The binder covered a mixed surface of the CdiI immunity protein domain-containing protein from Streptomyces buecherae, where aromatic and aliphatic side chains lay among the aspartates and glutamates of several helices and loops. It was a minibinder of 73 residues and met this surface with its first and third helices. All structures, and every gain, loss or retention of binding, were computed rather than measured.

Target sequence: MDGAGVRTLTSLVRCEGGNVASLVERARVVSGGLIEEVVYFTRADAVDVLIQFLAGQLSADDFSDWAEAVHVLDTIGVEEDFDDLLIQFLFEISTPELFWEVNEDVGRRWLDRMRPSM

Starting binder: MPAYDKAAAARIKQDIQFLKDNGLDVEELEELLEALEASEDEAERQRLIKEATPLLGVTFVEAKRRLREKRRQ

Folding the sequences together gives this model.
Amino acid sequence: MDGAGVRTLTSLVRCEGGNVASLVERARVVSGGLIEEVVYFTRADAVDVLIQFLAGQLSADDFSDWAEAVHVLDTIGVEEDFDDLLIQFLFEISTPELFWEVNEDVGRRWLDRMRPSM
Amino acid sequence: MPAYDKAAAARIKQDIQFLKDNGLDVEELEELLEALEASEDEAERQRLIKEATPLLGVTFVEAKRRLREKRRQ
Repeated sequence: MDGAGVRTLTSLVRCEGGNVASLVERARVVSGGLIEEVVYFTRADAVDVLIQFLAGQLSADDFSDWAEAVHVLDTIGVEEDFDDLLIQFLFEISTPELFWEVNEDVGRRWLDRMRPSM
Repeated sequence: MPAYDKAAAARIKQDIQFLKDNGLDVEELEELLEALEASEDEAERQRLIKEATPLLGVTFVEAKRRLREKRRQ
């Protein structure tokens, strides 16, 4: 994958640019059928997106759509040793049908879980 | 069927197909989906949804771990 493709995936992972549908579509295009982890979704990325959501910069529907794309794209891996945490996060946020509505309480609970206790 | 139950059933079916396409063992999930689609009892459907949800979660973790293991080669 070239540098423009990497930048596209990075923008999706960080939820940059304010248009989730566009980020997701562009990421799907550059991913194609590629079965190779190109960028990695980290706890820091999760924190940044949770803060965007809690600040009102990201609707619940857009947050769910973002989580779905990051969850299913084979070009996006997760931070090593945090598979259970990050995949559960992406599954829960992407799937309010099976859990609960994505609201401020959900966002705060996940933000607390993403930050290690020091 | 309430609209929320329909959305849950549709999502379970979508997730099962995704995992199956990625080579994961979805036999138990498919059995739960068949029972869910055949049920006319709301309480039974809710129990089946609650049973399928954690199994989906575990299977998604397995999908990513298998991909990671291939890459380590």

On binder helix 1, Y4, A7 and I12 lay against target E97 and L98, R11 formed a salt bridge with target E68, and F18 covered target V72. On helix 3, T53, L56 and F60 met the rings of target F99, F91 and H71, while R68 and R71 paired with target E37. This design was the first lead, and each mutant was made from the current lead and compared with it.

The triple mutant Y4A/L24M/K64Y ranked far lower. Alanine at binder position 4 gave up a hydrogen bond and packing with target E97, while position 24 had no lasting contact in either form. K64 had hydrogen-bonded to the backbone of target L73 and I76; tyrosine bonded instead to that of H71 and lay against V78 and I87. Binder R68 also lost its links to target E37 and V78. The decline could not be assigned to any one mutation.

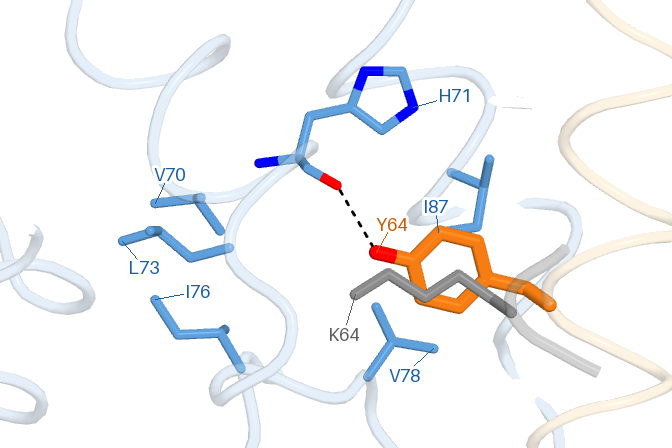
K64Y near target H71, L73, I76, V78 and I87, with the old side chain in gray, the new in orange and target residues in blue. Each close-up shows one of several predicted models, with close polar atoms joined by dashes; the text counts only contacts that most of the models share.

N22R ranked far higher and became the current lead. The asparagine on helix 1 had only grazed target D74, whereas arginine, longer and positively charged, formed a salt bridge with it. Binder R65 and R72 gained salt bridges to target D83 and E80, although binder R68 lost its bridge to target E37 and binder Y4 its bond to target E97. Better pairing with the acidic surface probably accounted for the gain.

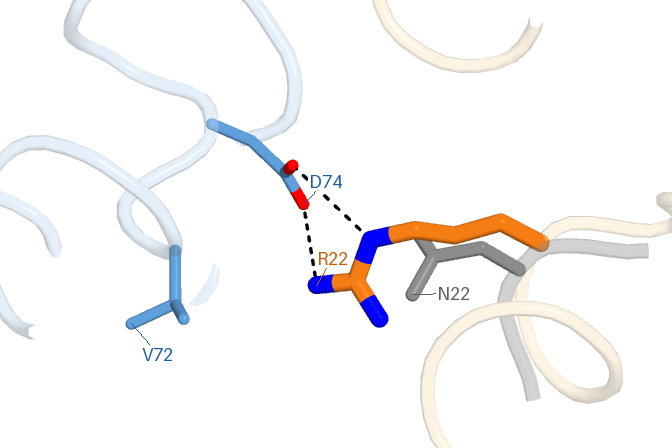
N22R beside target V72 and D74.

With R22H the rank was essentially unchanged, and the lead kept arginine. Histidine replaced the salt bridge to target D74 with a hydrogen bond, suggesting that a polar group able to reach this carboxylate mattered more than a full charge.

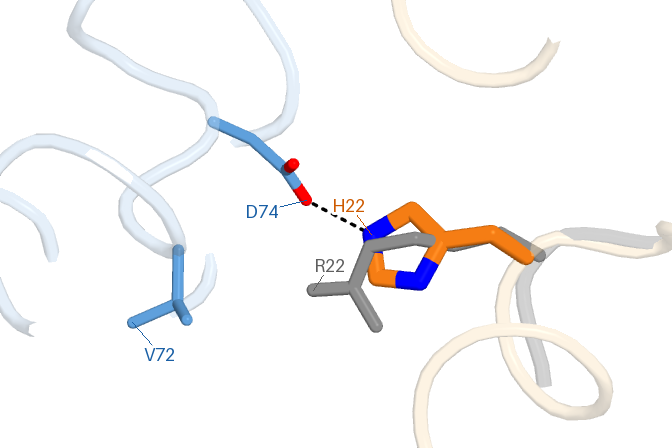
R22H beside target V72 and D74.

The mutant G57I ranked lower. Glycine on helix 3 had made only glancing contact with target I87 and F91, and isoleucine rested against Q88, F91 and F99. Despite this added packing, binder T53 parted from target F91 and binder R65 lost its salt bridge to target D83. The β-branched side chain may have fitted awkwardly here.

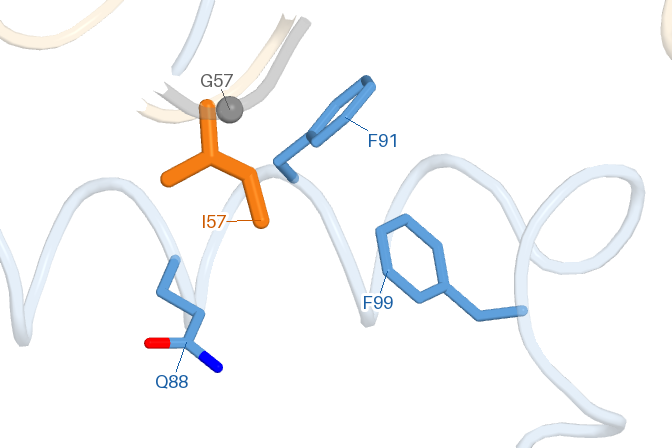
G57I with target Q88, F91 and F99.

L56Y placed far below the current lead. Tyrosine still touched target F91, as leucine had, but its helix 3 neighbors T53 and F60 both lost that ring, and binder R11 left target L98. The larger, more polar side chain probably disturbed a closely fitted hydrophobic cluster, and new contacts elsewhere did not compensate.

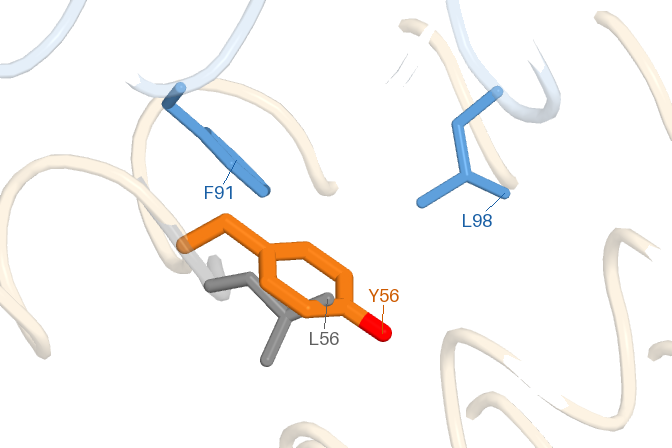
L56Y with target F91 and L98.

One helical turn along, F60Y ranked level with the lead and was not retained. Either ring lay against target H71 and F91, so the site appeared to tolerate a hydroxyl without profiting from it.

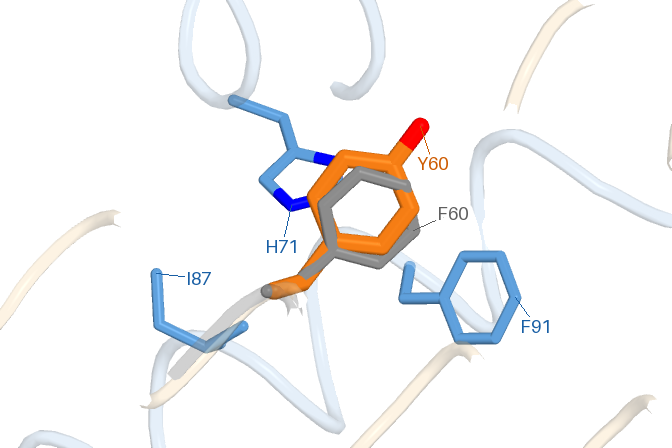
F60Y among target H71, I87 and F91.

The combination L56Y/R65K/R68L ranked far lower, and the mutant could not be placed reliably on the target. In the lead, binder R65 had paired with target D83 and D84, and binder R68 with target D83 and the V78 backbone. Lysine preserved the charge at 65, but leucine removed it at 68. Because L56Y alone had caused a large drop, the effect of the other two mutations remained unknown.

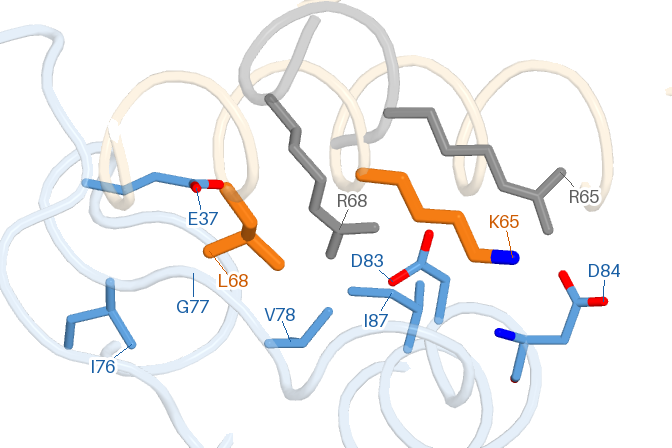
R68L and R65K laid onto the lead's pose, near target E37, V78, D83 and D84.

G57F ranked about the same as the lead, which kept its glycine. Phenylalanine spread across target D84, I87, Q88 and F91, far more surface than glycine had reached, but binder V61 lost target D84, and the R65 salt bridge and T53 contact broken by isoleucine were again lost. The broader packing of a flat ring may have offset those costs where isoleucine could not.

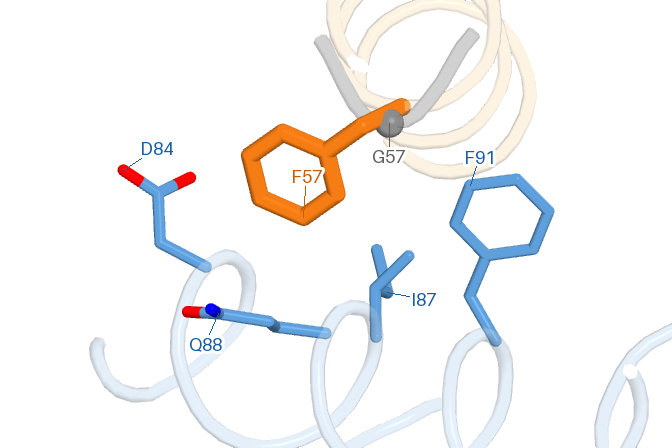
G57F with target D84, I87, Q88 and F91.

The charge reversal R71E left the rank much as it was and was not carried forward. In this lead, binder R71 merely rested against target E36 without a salt bridge, and glutamate did likewise, which may explain why its charge mattered so little.

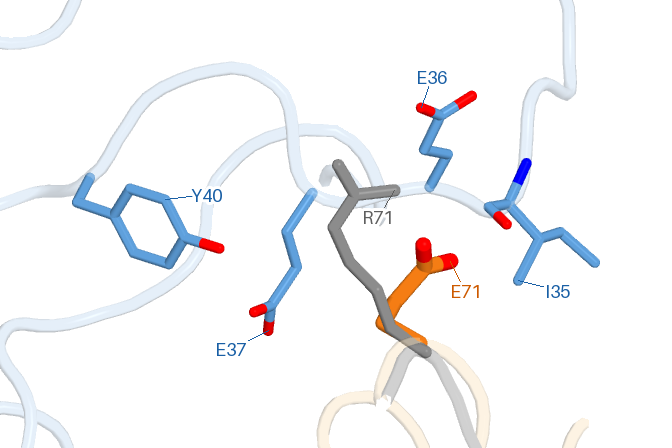
R71E near target I35, E36, E37 and Y40.

Y4A/P54E/K64Y ranked higher and took over as the current lead. Binder positions 4 and 54 had no persistent target contact before or after. K64 had bonded to the backbone of target I76 and touched I87; tyrosine hydrogen-bonded to target E37 and the V78 backbone and lay against E37, G77, V78, D83 and I87. A ring tipped with a hydroxyl plausibly suited this partly polar site, although no mutant isolated it. Y4A and K64Y had also appeared in the much lower-ranked first mutant, where tyrosine bonded differently and Y4 still had contacts to lose, so their effects may have depended on the surrounding sequence.

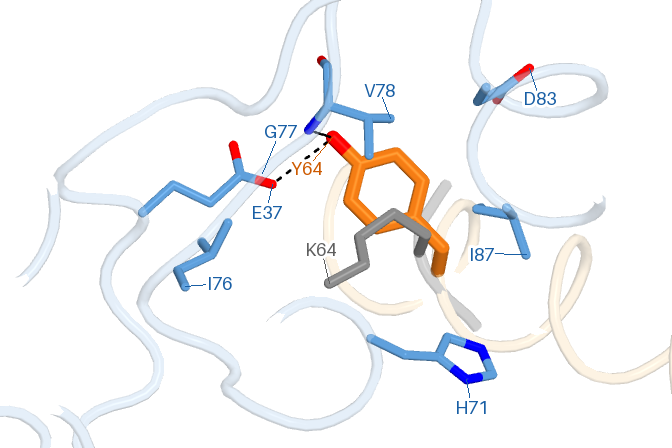
K64Y among target E37, G77, V78, D83 and I87.

Against this lead, R71K ranked neither higher nor lower, and arginine stayed. Binder R71 now formed a salt bridge with target E37 and bonded to the backbone of I35 and D74, all of which lysine traded for a hydrogen bond to target Y40. The contacts did not explain why this cost so little.

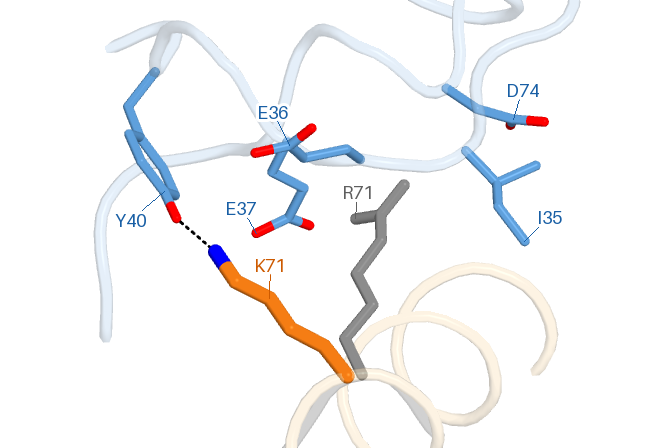
R71K near target I35, E36, E37, Y40 and D74.

R68E dropped the design far down the ranking, leaving no dependable model of the complex. Binder R68 had formed a salt bridge with target D83, and a glutamate there would probably be repelled by that residue and nearby acids.

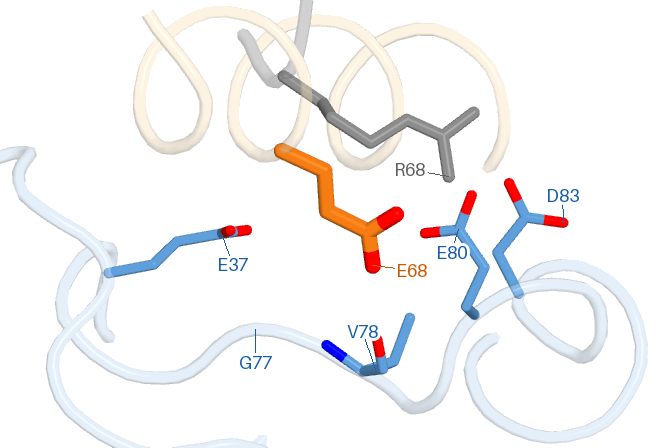
R68E laid onto the lead's pose, near target E37, E80 and D83.

The mutant F18I/F60P/R72M ranked far lower, and its position on the target was uncertain. Binder F18 had covered target V72, and binder F60 target H71 and F91, while binder R72 only brushed target E80. Proline both removed a ring and was likely to distort helix 3, making it a plausible cause, but the three effects were not separated.

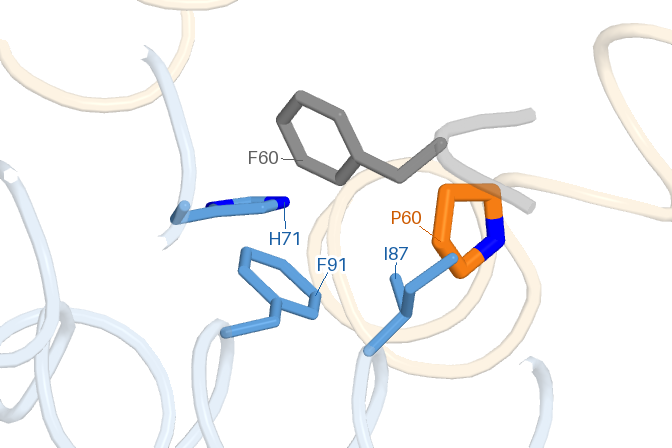
F60P laid onto the lead's pose, with target H71, I87 and F91.

A8W ranked far below the lead and yielded no trustworthy arrangement of the two proteins. The alanine on helix 1 had sat just within reach of target E97 and L98, and the gap was probably too narrow for an indole ring.

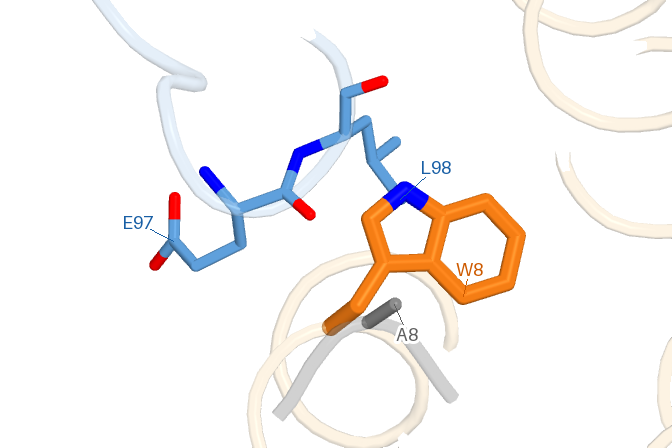
A8W laid onto the lead's pose, beside target E97 and L98.

Repeated in the current lead, F60Y again held its rank and was not adopted. Tyrosine preserved the packing against target H71 and F91, and binder T53 lost its contact with the latter at no evident cost.

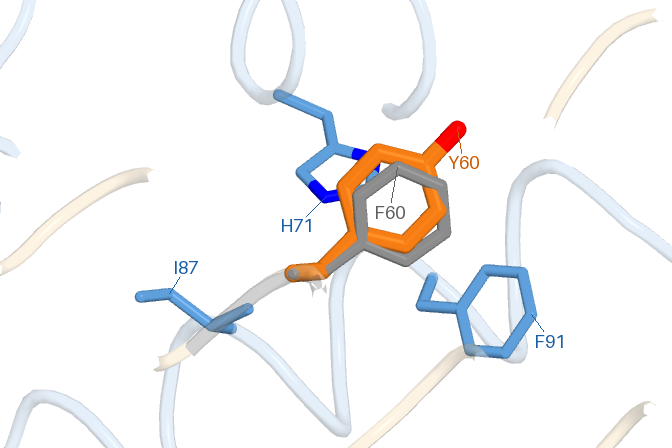
F60Y with target H71, I87 and F91.

R22H was also repeated and ranked on a par with the lead, so arginine remained. Once more, a hydrogen bond to target D74 appeared to stand in for the salt bridge.

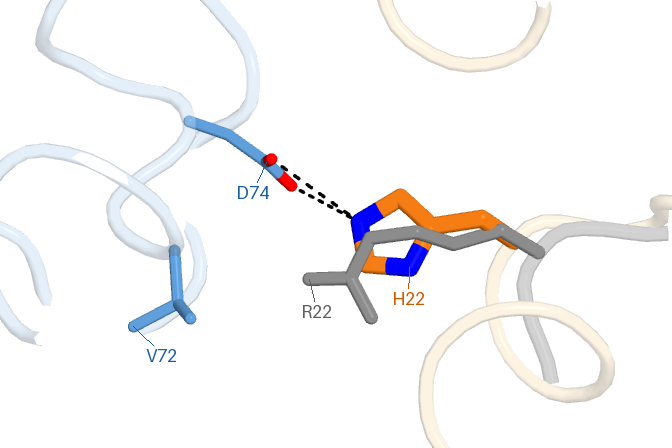
R22H with target V72 and D74.

I12V made no appreciable difference to the rank and was not kept. Valine, one carbon smaller, still reached target L98 from helix 1, apparently supplying enough hydrophobic contact.

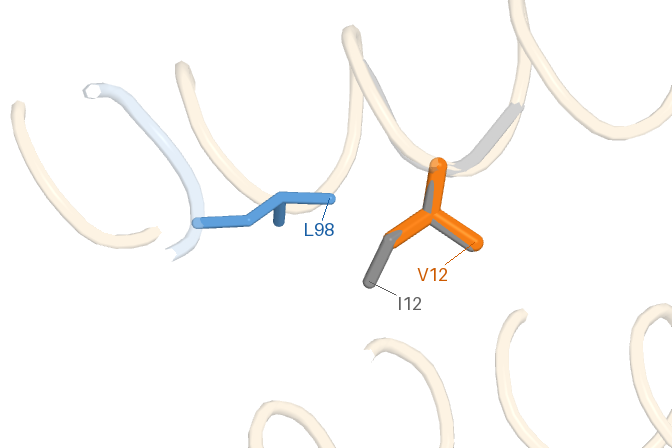
I12V beside target L98.

The best design overall was therefore Y4A/N22R/P54E/K64Y, which ranked far higher than the start and had a confidently predicted interface.

Final binder: MPAADKAAAARIKQDIQFLKDRGLDVEELEELLEALEASEDEAERQRLIKEATELLGVTFVEAYRRLREKRRQ

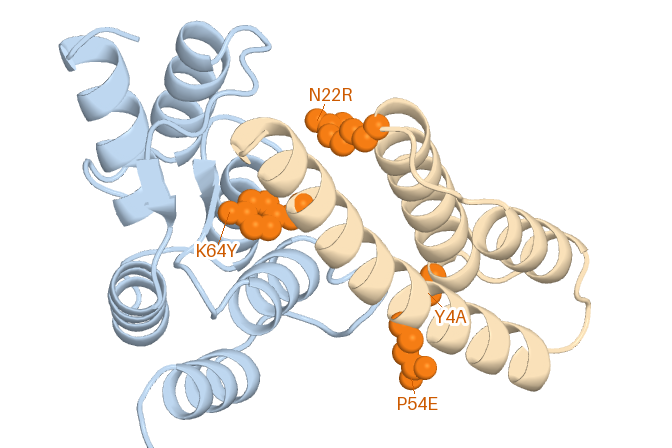
The final complex, with the target in pale blue, the binder in pale orange and side chains that differ from the start as orange spheres.

Taken together, the predictions favored a close-fitting hydrophobic center flanked by partners for the target's acids. At the center, they favored leucine at binder position 56 and phenylalanine or tyrosine at 60 against target F91, with isoleucine or valine at 12 against target L98. Around it, they favored arginine or histidine at 22 for target D74, arginine at 68 for target D83 and, in the final combination, tyrosine at 64. Binder R11, F18 and R65 also carried the modelled interface but were never varied alone, while position 71 tolerated both substitutions tried. The predictions disfavored tryptophan at 8, tyrosine at 56, isoleucine at 57, a negative charge at 68 and, less certainly, proline at 60.